The target was a beta-lactamase-inhibitor-like PepSY-like domain-containing protein from Bacteroidota.

Target sequence: MKRPLIKIFKSPPKSVPEAIQKVLLSHFPGAINIDWEQKKVSYEAIFYMNDIEHIARFSHEGILKEYKKNLWPSELPKEIADECNKLGEIMNAIVILRKENRFFEVIIRDPALKRNLLLFNENGDLLDSHKL

Starting binder: MLSDTKDYQFFGHYEKDEDGEWVLKVRVRFKKNGKVKSKIYRLEDALPDDIEFDPETEEFYRIN

Computed backbone of the complex, before any changes:
Amino acid sequence: MKRPLIKIFKSPPKSVPEAIQKVLLSHFPGAINIDWEQKKVSYEAIFYMNDIEHIARFSHEGILKEYKKNLWPSELPKEIADECNKLGEIMNAIVILRKENRFFEVIIRDPALKRNLLLFNENGDLLDSHKL
Amino acid sequence: MLSDTKDYQFFGHYEKDEDGEWVLKVRVRFKKNGKVKSKIYRLEDALPDDIEFDPETEEFYRIN
């Protein structure tokens, strides 16, 4: 059963304190095209640097909790890329920095054309797998 | 990154919403002016390769 498309949600700029906006720029001085969203327990910014999309999530107190960066498949660590290529076609890759730990999230399409979301630590261990 | 054309870049990522359900969030960034258009899909409703963007109408649409 198909559901209707979710409407585009605008992020009102005045709902994000100026102090939080300044913290973003202190972490990411080259950030442009910044779009903010207030979430229940955090503020989330989507922004662009070097033509690549980045996503940063801050606590309401201004602590950077999570940072995501889109990757080209060639930027994945070789061990992770090799494992993913054994499982299917790499459709998307991102690096996630969370509390000083680095993870890689990869979407693959298996030979049956099904999508799987795979999460690896930086050592190449598969931590989680979720069929999409 | 889902695709990169001469006129725009197409990005997407999955995340869990507040109800614990997966959603796909997509964004198109126009290369000429950096303007961004975005849309959110429930996972059961869309996959990244099922969604296209029409730069003339500036609308996201599904491929049948």
């Amino acid at each position: 059963m198909k559901r209707p498309l979710i409407k585009i949600f605008k992020s009102p700029p005045k709902s994000v304190p100026e102090a939080i906006q300044k913290v973003l720029l202190s972490h990411f001085p080259g950030a442009i095209n910044i779009d903010w969203e207030q979430k229940k327990v955090s503020y989330e910014a989507i922004f662009y640097m070097n033509d690549i999309e980045h996503i940063a999530r801050f606590s309401h107190e201004g602590i950077l909790k999570e940072y995501k960066k889109n990757l080209w498949p060639s930027e994945l660590p070789k061990e992770i890329a090799d494992e993913c290529n054994k499982l299917g076609e790499i459709m998307n890759a991102i690096v996630i920095l969370r509390k000083e730990n680095r993870f890689f999230e990869v979407i693959i399409r298996d030979p049956a054309l099904k999508r799987n979301l795979l999460l690896f630590n930086e050592n190449g261990d598969l931590l989680d797998s979720h069929k999409l | 990154m889902l695709s990169d054309t001469k006129d725009y870049q197409f990005f997407g990522h999955y995340e869990k919403d507040e109800d614990g359900e997966w959603v796909l969030k997509v964004r198109v960034r126009f290369k000429k002016n950096g303007k961004v258009k975005s849309k959110i899909y429930r996972l059961e409703d869309a996959l990244p390769d099922d969604i296209e963007f029409d730069p003339e109408t500036e609308e996201f649409y599904r491929i049948n």

All structures and binding effects here were computed, not measured, and may be mistaken.

The first candidate combined F11Y and Y41L in the binder. F11 lay against target Y48, I52, E53 and N70, and Y41 against target L5. Predicted binding was essentially unchanged, and neither substitution was kept. Y11 added a hydrogen bond to the target's E53 backbone while L41 lost its contact, so the effects may have cancelled.

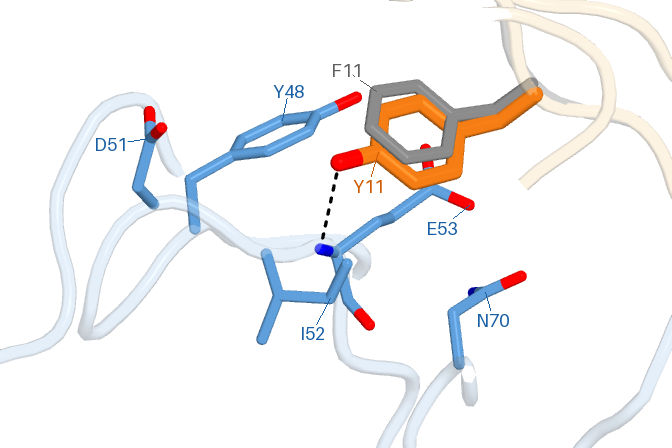
F11Y beside target Y48, D51, I52, E53 and N70, with the old side chain gray, the new one orange and target residues blue. Here and below, any dashes link polar atoms that lie close in one sampled model; only those that persist from model to model count as bonds in the text.

Next, L47H changed a loop leucine that only grazed target R115. The modelled interface held level, and the starting binder remained the working design. Histidine made the same marginal contact.

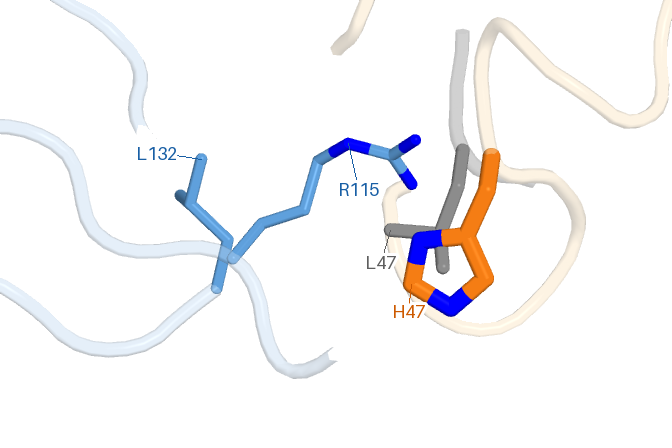
L47H near target R115 and L132.

L47H was then joined by K39E, D50E and R62K. Binder K39 brushed target L5, while D50 and R62 had no lasting partners. The set was predicted to strengthen binding and became the working design. E39 and E50 formed salt bridges with target K7 and R115 respectively, and H47 rested against target R115 and L132. Backbone hydrogen bonds joined K62 to target R3 and I40 to target I8. Acids plausibly suited these basic target loops, though no single substitution could be credited.

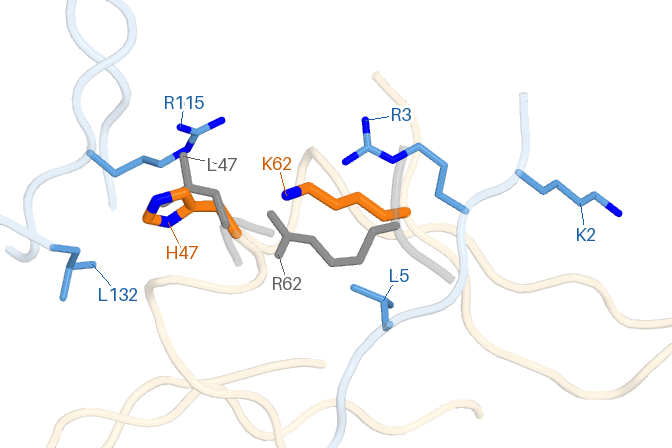
R62K and L47H with target K2, R3, L5, R115 and L132.

R27K and Y61N altered two strand residues: R27 lay against target I46 and paired with target E53, and Y61 touched target K2. The modelled interface deteriorated sharply. The binder could no longer be placed reliably, so any role for lysine's shorter reach remained conjecture.

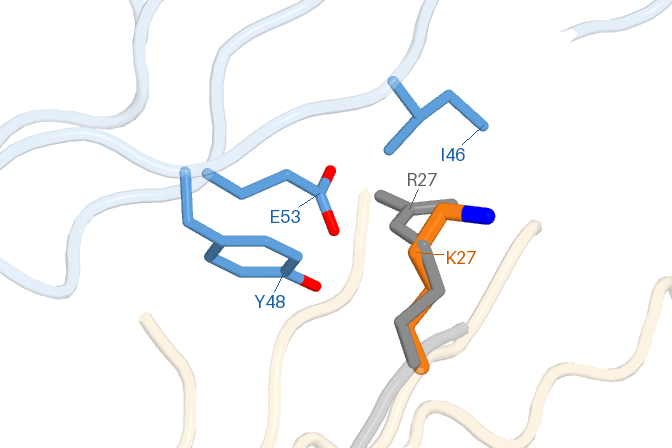
R27K near target I46, Y48 and E53.

Y8V and F10L replaced two second-strand aromatics, neither in regular contact with the target. The modelled interface improved, and both were carried forward. The new residues made no steady contact either, but the backbone of binder G12 gained a hydrogen bond to target N92, and binder D49 and K62 settled against target R109 and R3 respectively. The benefit was presumably indirect.

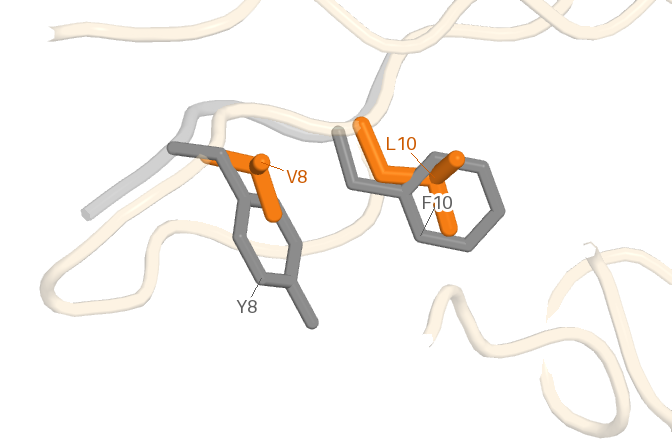
Y8V and F10L, with no target residue near enough to show.

H47L and K62R restored two original residues. H47 touched target R115, and K62 met target R3 and L5. The reversal was predicted to weaken binding and was dropped. Both restored residues kept those partners, but the G12 hydrogen bond and D49's packing against target R109 disappeared, suggesting a cost elsewhere in the interface.

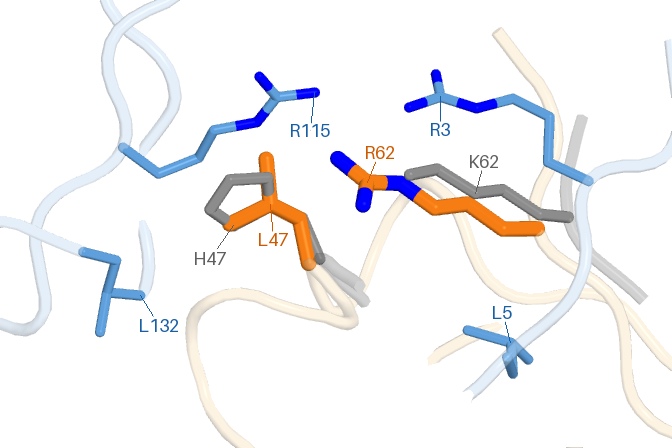
K62R and H47L with target R3, L5, R115 and L132.

Another candidate carried M1L, E39L, I40S and D49M. M1 covered target W72 and hydrogen-bonded through its backbone to target N70 and N92. E39 paired with target K7, I40 with target I8, and D49 with target R109 and R115. Predicted binding weakened greatly. L1 preserved methionine's contacts, so the likelier causes were the lost salt bridges at 39 and 49 and the lost backbone pairing at 40.

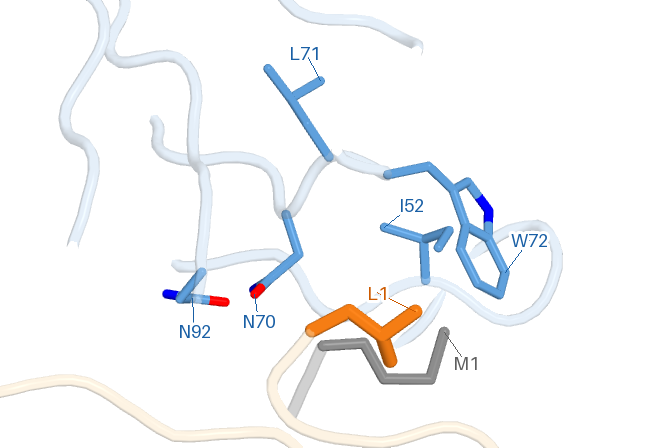
M1L among target I52, N70, L71, W72 and N92.

R27L, alone, replaced the arginine that contacted target I46 and E53. The modelled interface deteriorated severely. Leucine still reached I46 but could not form the salt bridge, and binder M1 lost its contacts too. That charge pair probably helped seat the whole binder.

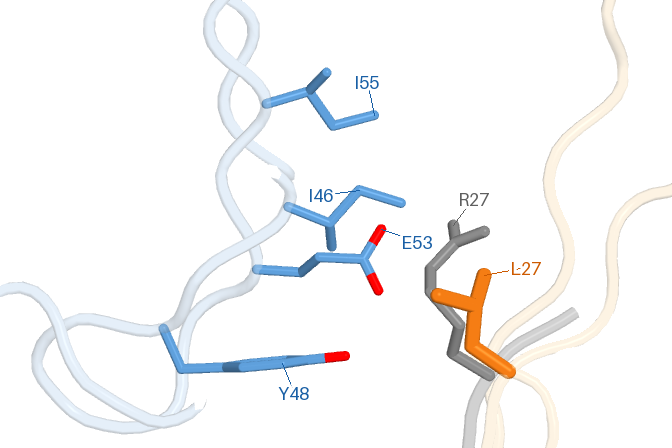
R27L near target I46, Y48, E53 and I55.

S3A, D4E, V8A and D45N came together. S3 and V8 had no steady partners, D4 skimmed target W72, and D45 rested on target I6. The group was predicted to weaken binding substantially. N45 made only glancing contact, and the G12 hydrogen bond vanished, though these modest changes did not clearly explain so large a decline.

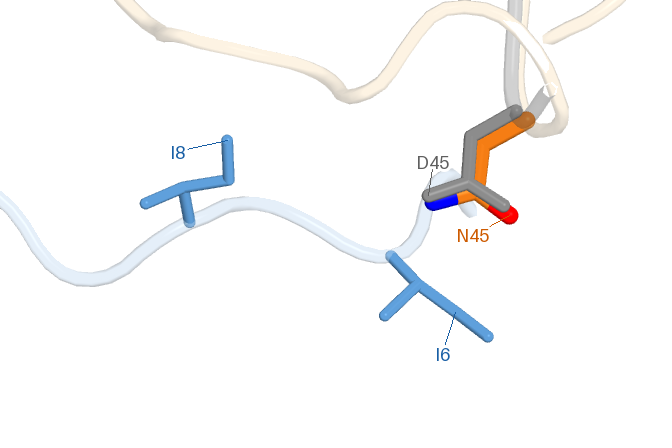
D45N beside target I6 and I8.

S3K placed lysine at a first-strand position that had no consistent contact with the target. It was predicted to strengthen binding and entered the working design. K3 found no partner either, although binder Y14 now reached target L117. The contacts offered no direct explanation.

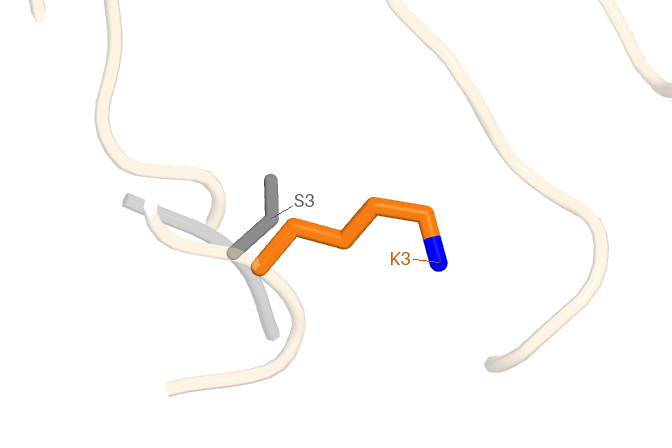
S3K, with no target residue within drawing distance.

W22L and E52R followed. W22, on the third strand, lay against target L117 and H130 and hydrogen-bonded to the latter; E52 had no regular partner. The modelled interface improved, and both substitutions stayed. L22 retained only packing with H130 and R52 stayed unengaged, while the backbone of binder S38 gained a hydrogen bond to target K10. A smaller side chain may have eased the fit, but its effect was not isolated.

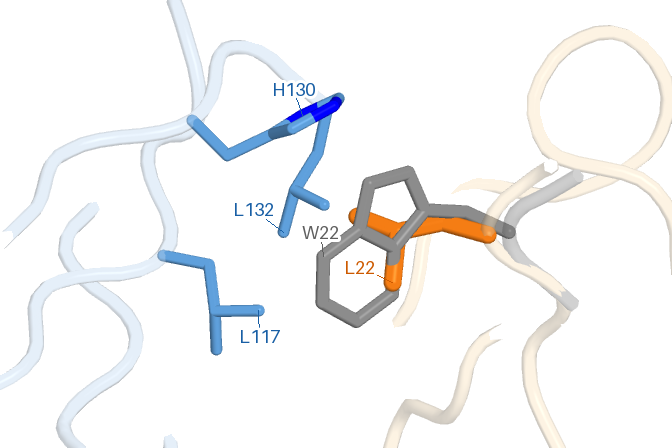
W22L near target L117, H130 and L132.

The next candidate combined L2N, Y14F, V23I and D49R. L2 touched target N92, Y14 target I107, L117 and L132, and V23 target I8, while D49 bridged target R109 and R115. Predicted binding became far weaker. The binder shifted, N2 and I23 disengaged, and R49 met only target M91. Placing a positive charge near two arginines probably contributed.

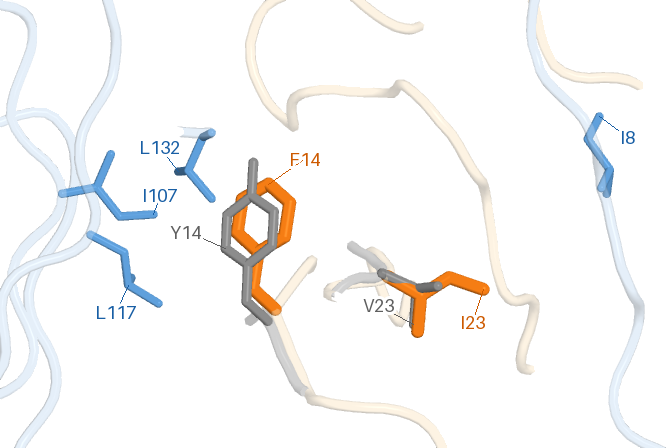
Y14F and V23I with target I8, I107, L117 and L132.

H13Q, Y14I, D49E and K62M changed the histidine resting on target I55, the tyrosine on the hydrophobic patch around target L117, the bridging aspartate, and the lysine beside target R3 and L5. The modelled interface deteriorated markedly. E49 kept its salt bridges and M62 its backbone pairing, whereas Q13 scarcely reached I55 and I14 lost L117. Poorer second-strand packing was a plausible cause.

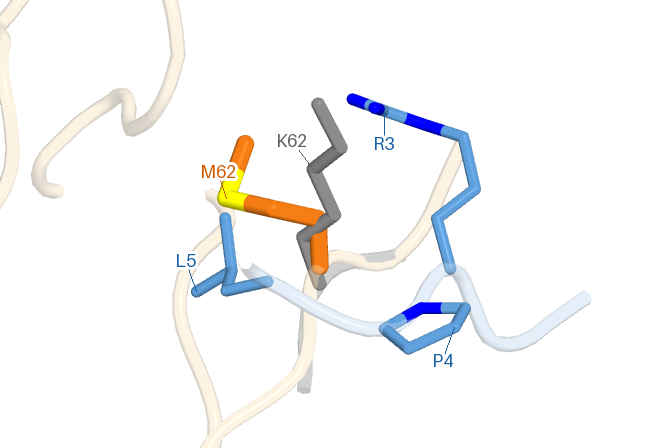
K62M beside target R3, P4 and L5.

R27A and D54V replaced residues that formed salt bridges with target E53 and K2 respectively. They were predicted to weaken binding drastically, and no dependable bound arrangement emerged. Neither new side chain could pair with a charge, consistent with the result for R27L.

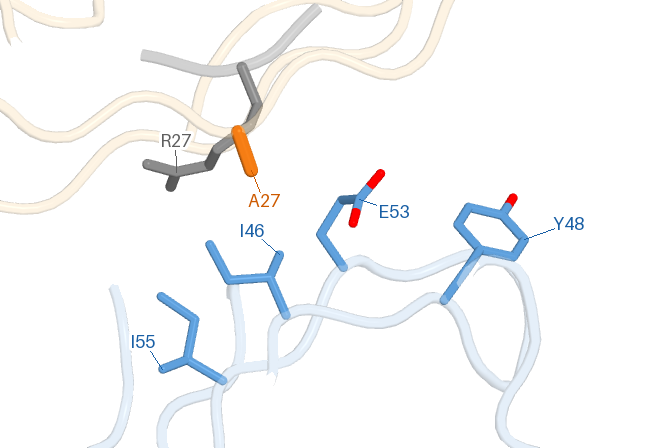
R27A near target I46, Y48, E53 and I55.

Q9K came with G34T. Q9 hydrogen-bonded to the backbone of target D51, and G34 lightly touched target N33. The modelled interface deteriorated considerably. K9 gained a salt bridge with D51, but the bond to its backbone went, as did binder M1's contacts. The new charge pair apparently could not offset those losses.

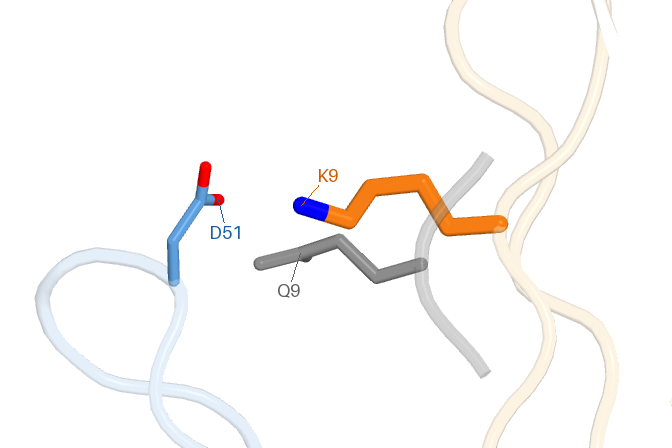
Q9K beside target D51.

L2N and I40Y changed the leucine against target N92 and the fourth-strand isoleucine against target I8 and K10. Predicted binding fell steeply, and the binder's placement became uncertain. Tyrosine may have crowded the backbone pairing with I8, although L2N could equally have been responsible.

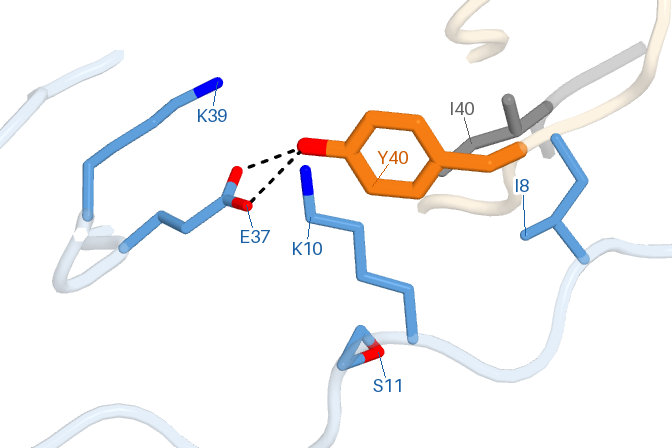
I40Y among target I8, K10, S11, E37 and K39.

A46F, D49G, D54N and F60H were tried together. A46 and F60 grazed target L5, D49 paired with target R109 and R115, and D54 with target K2. The modelled interface deteriorated greatly. The binder moved, and although F46 reached R115, G49 and N54 had no steady partners. Removing both acids likely outweighed the added packing.

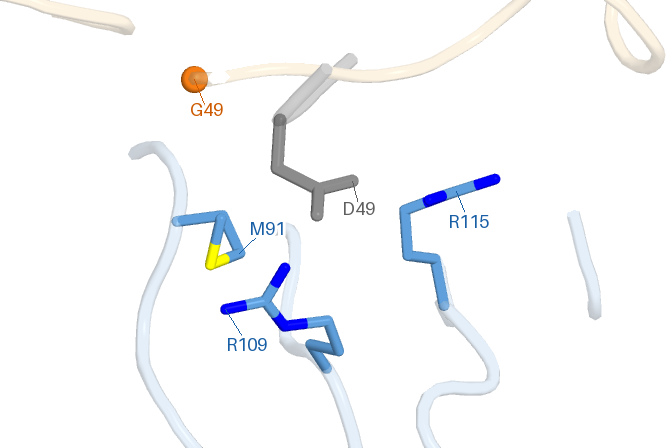
D49G near target M91, R109 and R115.

M1S shortened the terminal residue that contacted target N70, W72 and N92. This alone was predicted to weaken binding sharply. Serine merely brushed target M91 and N92, the backbone hydrogen bonds were lost, and the binder shifted. Since leucine had preserved those bonds, hydrophobic bulk against W72 probably held the terminus in place.

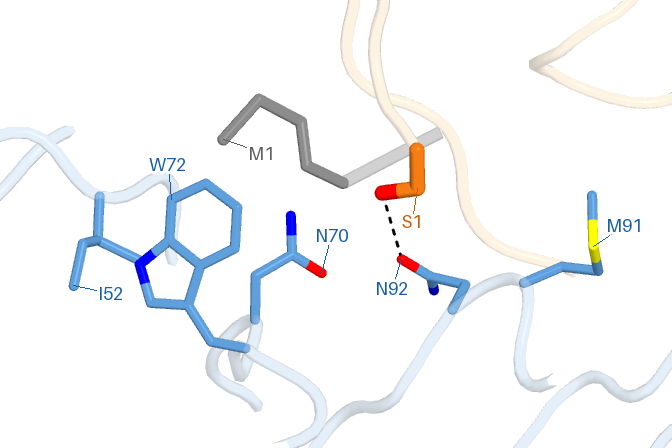
M1S among target I52, N70, W72, M91 and N92.

F11L and K25Y replaced the ring lying against target Y48, I52, E53 and N70 and the lysine paired with target E37. The modelled interface deteriorated severely, leaving no trustworthy placement to inspect. Reduced aromatic surface, the missing charge or both may have been responsible.

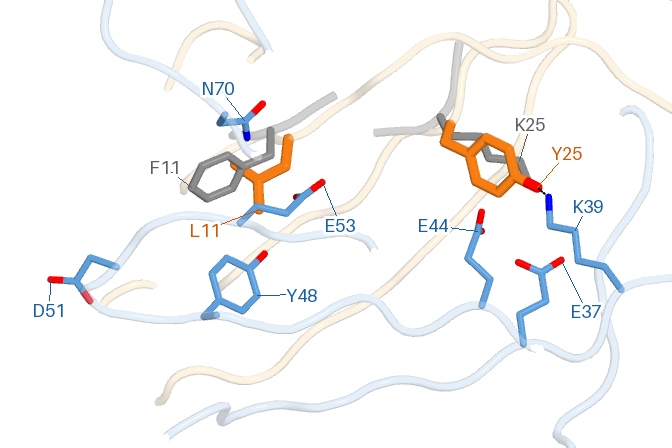
F11L and K25Y with target E37, K39, E44, Y48, D51, E53 and N70.

The best design overall carried S3K, Y8V, F10L, W22L, K39E, L47H, D50E, E52R and R62K, and was predicted to bind far more strongly than the starting binder, with a confidently modelled interface.

Final binder: MLKDTKDVQLFGHYEKDEDGELVLKVRVRFKKNGKVKSEIYRLEDAHPDEIRFDPETEEFYKIN

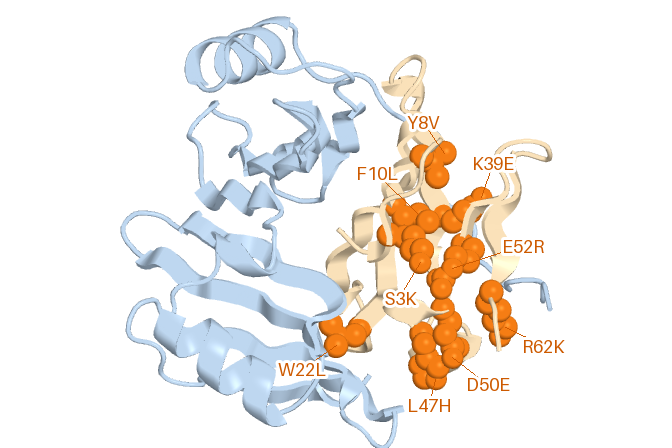
The final complex, with the target pale blue, the binder pale orange and side chains that differ from the start as orange spheres.

The predictions favored a binder that matched the target's charges region by region. Basic residues at binder positions 25, 27 and 29 faced target E37, E53 and D51, with the clearest evidence for R27. Acids at 39, 49, 50 and 54 met the target's basic loops at K7, R109, R115 and K2. They also favored hydrophobic bulk at binder position 1 against target W72, aromatic rings at 11 and 14, and retention of Q9, H13 and the backbone pairing at 40 and 62, though most of these were tested only in combination. The changes to avoid were shrinking position 1 to serine, replacing R27, and removing or reversing the charge at 49, even when new contacts appeared elsewhere.